The starting design was a nanobody (VHH) directed against a MIP18 family-like domain-containing protein from Candidatus Micrarchaeota. Structures and changes in binding were all computed, and none was checked by experiment. Numbering is sequential along each chain, rather than by an antibody scheme.

Target: MLTKKDVVDVLMGCKDPELDADIVNLGLIYGISIAEGKDVKVTLTMTSAMCPVTSLILADAQLRLEGLPGVGKVELDLVWDPMWNPDMMSDELKYRNT

Starting design: QVQLQESGGGLVQAGGSLRLSCAVSGSISSSNDMDWYRQAPGKQRELVASLMPSRFTFYADSVKGRFTITRDNAKNTVYLQMNSLKPEDTAVYYCHALVFPRSETGPVQEYWGQGTQVTVSS

Backbone model:
Amino acid sequence: MLTKKDVVDVLMGCKDPELDADIVNLGLIYGISIAEGKDVKVTLTMTSAMCPVTSLILADAQLRLEGLPGVGKVELDLVWDPMWNPDMMSDELKYRNT
Amino acid sequence: QVQLQESGGGLVQAGGSLRLSCAVSGSISSSNDMDWYRQAPGKQRELVASLMPSRFTFYADSVKGRFTITRDNAKNTVYLQMNSLKPEDTAVYYCHALVFPRSETGPVQEYWGQGTQVTVSS
Repeated sequence: MLTKKDVVDVLMGCKDPELDADIVNLGLIYGISIAEGKDVKVTLTMTSAMCPVTSLILADAQLRLEGLPGVGKVELDLVWDPMWNPDMMSDELKYRNT
Repeated sequence: QVQLQESGGGLVQAGGSLRLSCAVSGSISSSNDMDWYRQAPGKQRELVASLMPSRFTFYADSVKGRFTITRDNAKNTVYLQMNSLKPEDTAVYYCHALVFPRSETGPVQEYWGQGTQVTVSS
């Protein structure tokens, strides 16, 4: 039976190469749902709608989630409302250079 | 060492409200998820509400519009406000935390509370 921890662990492996940070700490994950202990839906955004690496990040996340033992369906729901902003980053990431 | 302590559960009539509290003791970084799970008899434990590091909240479809997760950083406490309660909401509710590693690539640390019973009578 999959847990939110299993999903978050996997997603922390997915990095935005422009910001050199994982998509969890960037605050790009808006929601995680797991149905029947196996069917994963992740609601997420990107730092910019114009980002050319968006499809690469989505593909990486999809493949990593599909690699979870016992996973069923994996759905990534890319949303743009609300728009991402830097305050959504984890405090660890926001203040790493201060 | 991090400990999570739930309170506020009990018996309530359908249509009523309860507020659960989860007091967080110990040193926990601000880089964390705080969640509420529930487990009804004979069912799998399910995620009910989540407060992500981005401060966005997530809710299971079955509770959207009725439940609200909030955090009081000054009191180091997370709340679950449960309104318009239904008999189907009867379960043990668990506070849950995921704490992110910082400088080292270790696994996310996971903490559970002991659970608090919520019973909604028809």

Binder Asp33, Asp35 and Ser50 made salt bridges or hydrogen bonds with target Lys4. CDR3 lay along the target helix running from Lys4 to Met12 and reached Val24, while CDR2 met the strand around Tyr30, together with Pro82 and Met88. The best design at each stage served as the reference.

## Variant 1: F58D

Phe58 in CDR2 rested against target Gly31 and Ser33. Its replacement was favored by the calculation, and F58D entered the reference. Asp58 only grazed the Tyr30–Ile32 strand, and binder Gln44 left target Met1. These contacts do not explain the gain, though the ring was evidently dispensable.

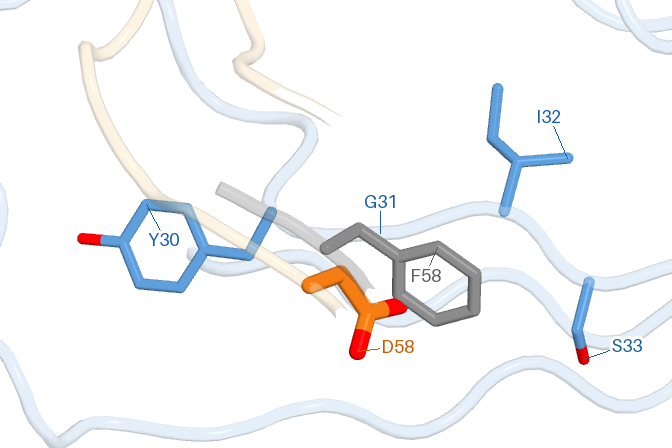
F58D near target Tyr30 to Ser33, with the old side chain in gray, the new one in orange and target residues in blue. In every panel, a dashed line is a polar contact in that particular model; only those that persist from model to model count as bonds in the text.

## Variant 2: F100Y+P107Q

In CDR3, Phe100 contacted target Val8, Met12 and Val24, while Pro107 skimmed Lys5 and Asp9. The calculation was essentially indifferent to the pair, which was not kept. The pose shifted, and Tyr100 retained only Val8. Gains elsewhere, including a hydrogen bond from binder Asp58 to target Ser33, may have offset the losses.

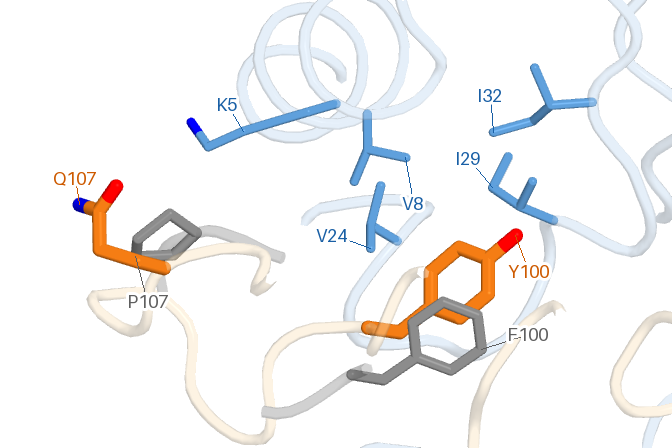
F100Y+P107Q near target Lys5, Val8 and Val24, with the old binder superimposed on the new pose.

## Variant 3: F100L+V108D

Phe100 covered the same hydrophobic patch, and CDR3 Val108 touched target Asp9 and Met12 while hydrogen-bonding through its backbone to Lys5 and Asp9. This variant was strongly disfavored and dropped. No reliable binding geometry emerged. A carboxylate beside target Asp9 or the loss of the ring could be responsible.

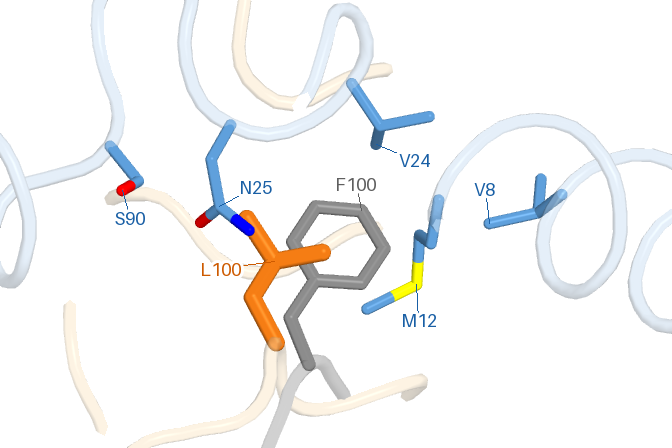
F100L beside target Val8, Met12, Val24, Asn25 and Ser90.

## Variant 4: P53N

Pro53 in CDR2 made only glancing contact with target Val24 and Met88. The calculation favored asparagine, which was carried forward. Asn53 hydrogen-bonded to the target Met88 backbone, something proline cannot do, and this probably helped anchor the loop. Binder Tyr37 also gained a bond to the target Lys4 backbone, although binder Val108 lost its bond to Lys5.

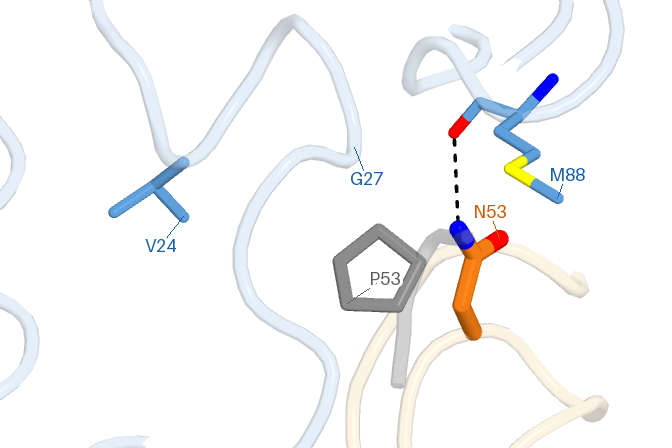
P53N beside target Val24, Gly27 and Met88.

## Variant 5: L98N+E110M

Leu98 in CDR3 lay against target Lys4, Lys5 and Val8, with Glu110 also touching Lys5. The pair was heavily disfavored, leaving the reference unchanged. The complex could not be modelled with confidence. Removing a hydrophobic contact and an acid near lysine could both have hurt, but their effects were not separated.

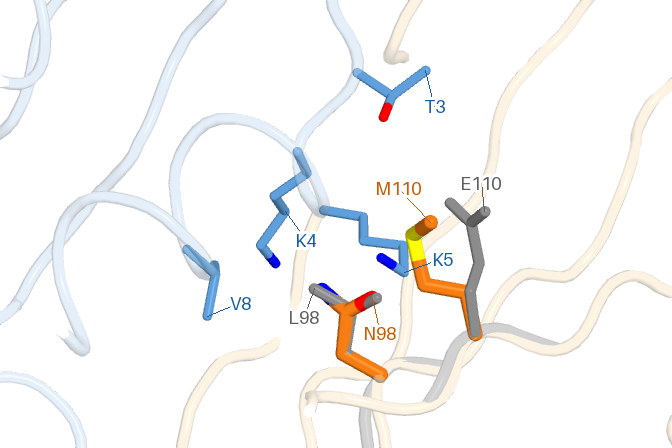
L98N+E110M near target Lys4, Lys5 and Val8, with the variant superimposed on the earlier pose.

## Variant 6: F56W+G106W

CDR2 Phe56 sat against target Tyr30, Pro82 and Met88, and CDR3 Gly106 brushed Met12. Disfavored by the calculation, this variant was set aside. Trp56 kept the same partners, Trp106 found none consistently, and binder Glu104 lost a salt bridge to target Arg96. The added bulk may have disturbed CDR3, though either substitution could be at fault.

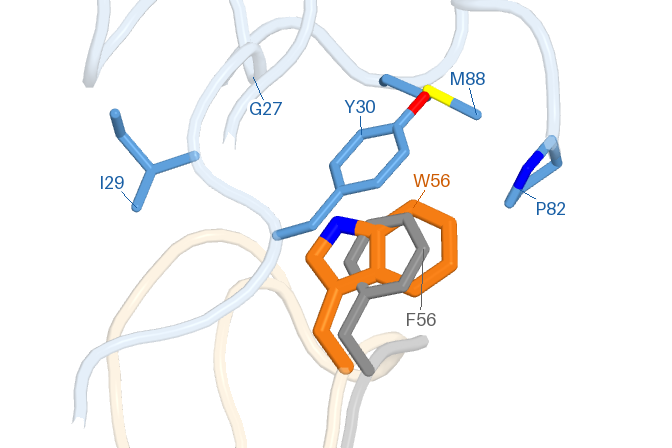
F56W beside target Tyr30, Pro82 and Met88.

## Variant 7: N32Y

Asn32 in CDR1 had no persistent target contact. Tyrosine was neither favored nor disfavored, and the reference stood. Tyr32 also lacked a stable partner, consistent with the neutral result.

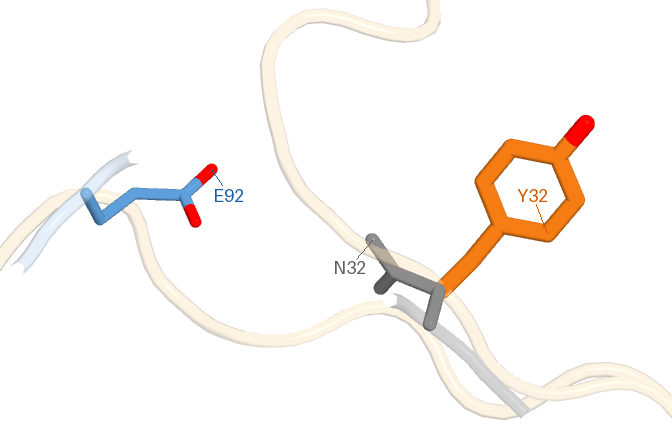
N32Y with target Glu92.

## Variant 8: D35W

CDR1 Asp35 formed a salt bridge with target Lys4. The calculation sharply disfavored tryptophan, so aspartate stayed. The variant had no dependable pose, probably because the large neutral ring removed the charge pairing and crowded the lysine.

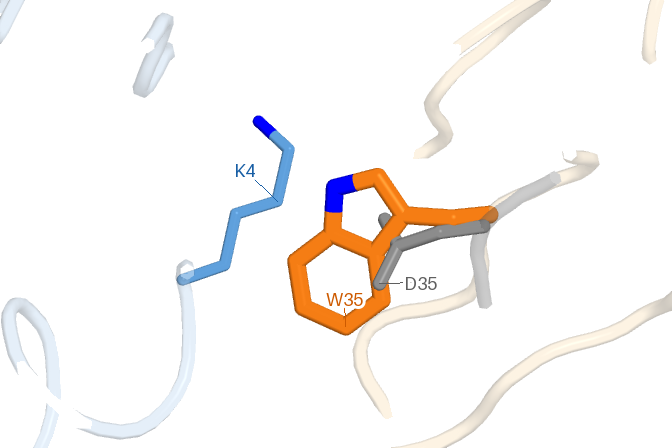
D35W beside target Lys4.

## Variant 9: P101L

Pro101 in CDR3 rested on target Met12. The substitution made no appreciable difference to the calculation and was not adopted. Leu101 left Met12 and only brushed target Glu92, suggesting that proline's contact contributed little.

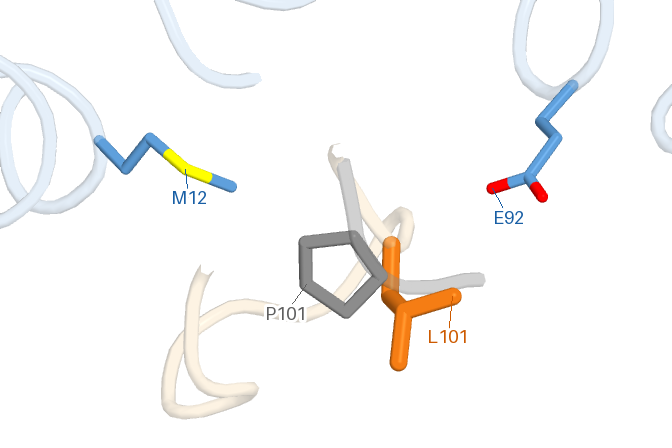
P101L with target Met12 and Glu92.

## Variant 10: S31F

Ser31 in CDR1 touched target Ser90. Phenylalanine was disfavored and discarded. It made no lasting contact, and binder Tyr37, Asn53 and Arg55 lost hydrogen bonds to the target backbone at Lys4, Met88 and Asp87, respectively. The larger residue may have unsettled the binder's seating.

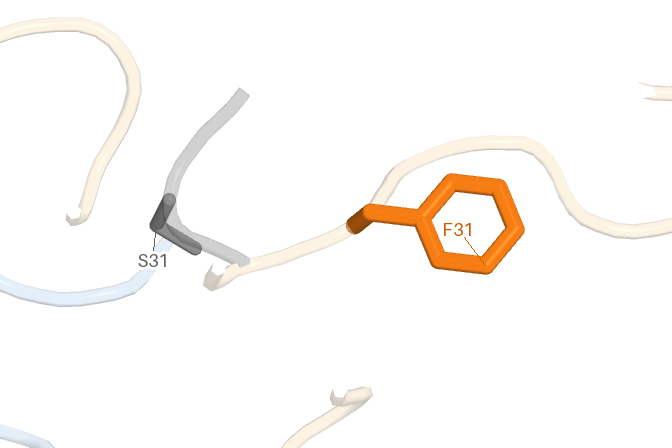
S31F, with the old binder superimposed on the new pose and no target residue near enough to draw.

## Variant 11: L98Y

Leu98, against target Lys4, Lys5 and Val8, was now changed alone. The variant was strongly disfavored by the calculation and abandoned. Its placement was uncertain. Together with the asparagine-containing variant, this suggests that the helix face needs a nonpolar side chain of moderate size.

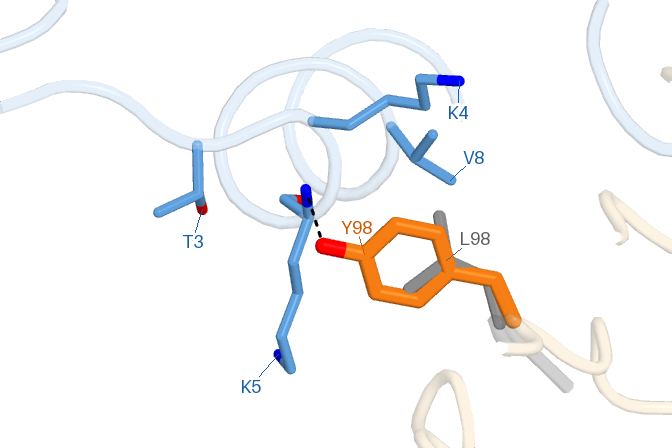
L98Y beside target Thr3, Lys4, Lys5 and Val8.

## Variant 12: M52I

CDR2 Met52 contacted target Lys4, Ile29, Gly31 and Ile32. Isoleucine was favored and joined the reference. It kept these partners except Ile29, and binder Asp58 gained a hydrogen bond to the target Ile32 backbone. The shorter, more rigid side chain may have let CDR2 settle against the strand.

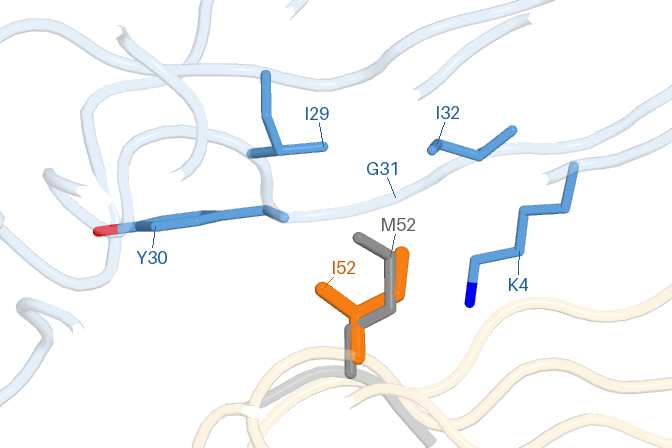
M52I beside target Lys4 and Ile29 to Ile32.

## Variant 13: F56M

In this reference, Phe56 lay against target Tyr30 and Pro82. Methionine was disfavored by a wide margin and not retained. It reached the same residues, although binder Ile52 lost target Ile32. A flat aromatic ring probably fits against tyrosine and proline better than a flexible chain does.

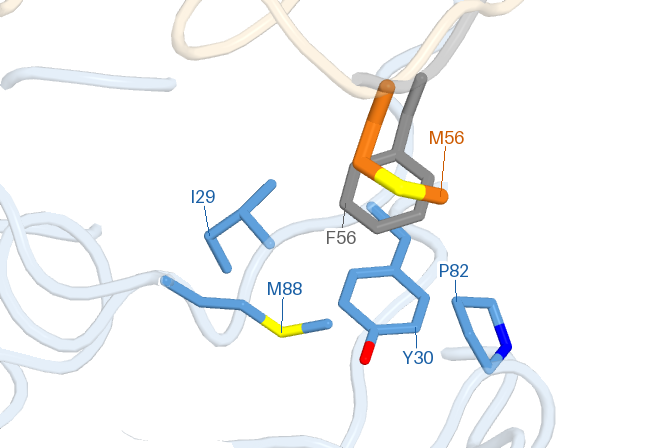
F56M beside target Ile29, Tyr30, Pro82 and Met88.

## Variant 14: S50L

Ser50 in CDR2 hydrogen-bonded to target Lys4. The calculation strongly disfavored leucine, and serine remained. No credible complex was obtained. Leucine cannot accept that bond and probably obstructed the space around the lysine's amino group.

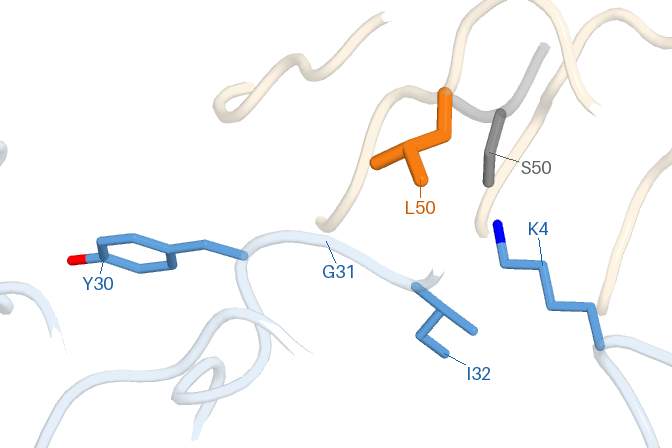
S50L beside target Lys4 and Tyr30 to Ile32.

## Variant 15: N32Y

Asn32, still without a persistent target contact, was again replaced, now in a reference containing M52I. This time tyrosine was favored, and it was kept. Tyr32 itself had no stable partner, but binder Phe100 gained target Val8 and Met12, and binder Phe56 gained Met88, while binder Ser31 and Ile52 lost contacts. Any benefit was apparently indirect and dependent on the background.

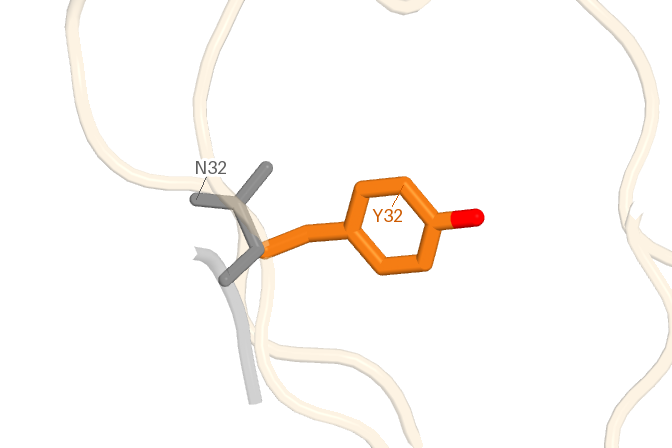
N32Y, with no target residue near enough to draw.

## Variant 16: D33A+P107K

CDR1 Asp33 formed a salt bridge with target Lys4, whereas CDR3 Pro107 had no regular partner. The pair was favored by the calculation and adopted. Ala33 scarcely reached Lys4, but Lys107 lay against target Asp9, a plausible charge match. Binder Tyr32 now met target Val8 and Val24, and binder Phe100 reached Asn25, although binder Tyr37 lost its hydrogen bond. Neither substitution can be credited alone.

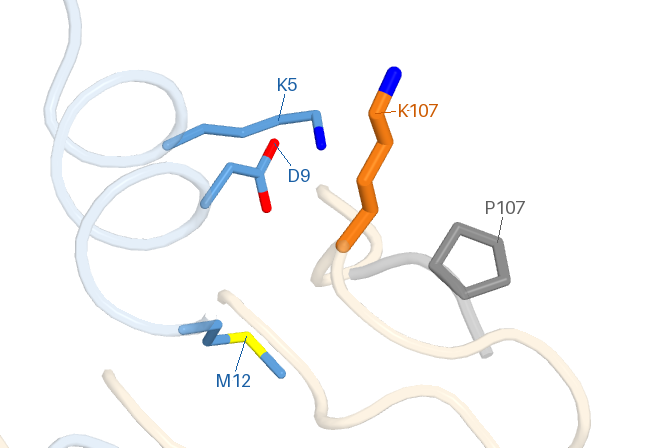
P107K beside target Lys5, Asp9 and Met12.

## Final design

The best design overall combined N32Y+D33A+M52I+P53N+F58D+P107K. The calculation strongly favored it over the start and modelled its interface with confidence.

Final design: QVQLQESGGGLVQAGGSLRLSCAVSGSISSSYAMDWYRQAPGKQRELVASLINSRFTDYADSVKGRFTITRDNAKNTVYLQMNSLKPEDTAVYYCHALVFPRSETGKVQEYWGQGTQVTVSS

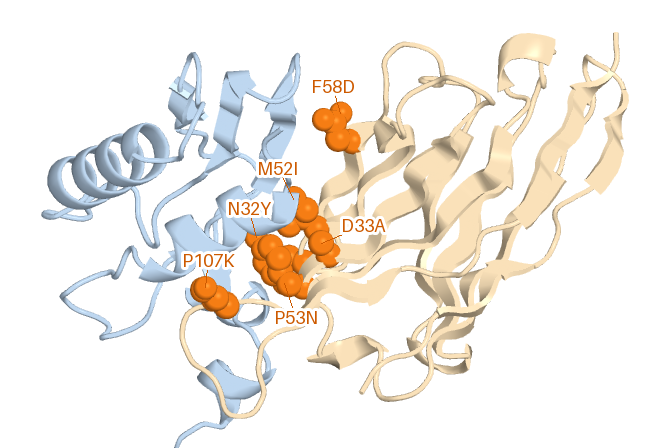
The final complex, with the target in pale blue, the binder in pale orange and side chains that differ from the start as orange spheres.

The predictions favor compact polar partners for target Lys4, with an acid at binder position 35 and a small hydrogen-bond acceptor at 50, while the acid at 33 appears expendable. Along the Lys4–Met12 helix, they favor leucine at binder 98 and designs retaining the backbone hydrogen bonds of Val108. The neighboring patch around target Val24 was covered by binder Tyr32 and Phe100, and lysine at binder 107 was compatible with target Asp9.

In CDR2, the predictions favor isoleucine at 52 against the target strand, asparagine at 53 for the target Met88 backbone, phenylalanine at 56 against target Tyr30 and Pro82, and aspartate over phenylalanine at 58. They argue against bulky side chains at binder 31, 35, 50 and 98, against replacing the ring at 56 with a flexible chain and, less certainly, against an acid facing target Asp9.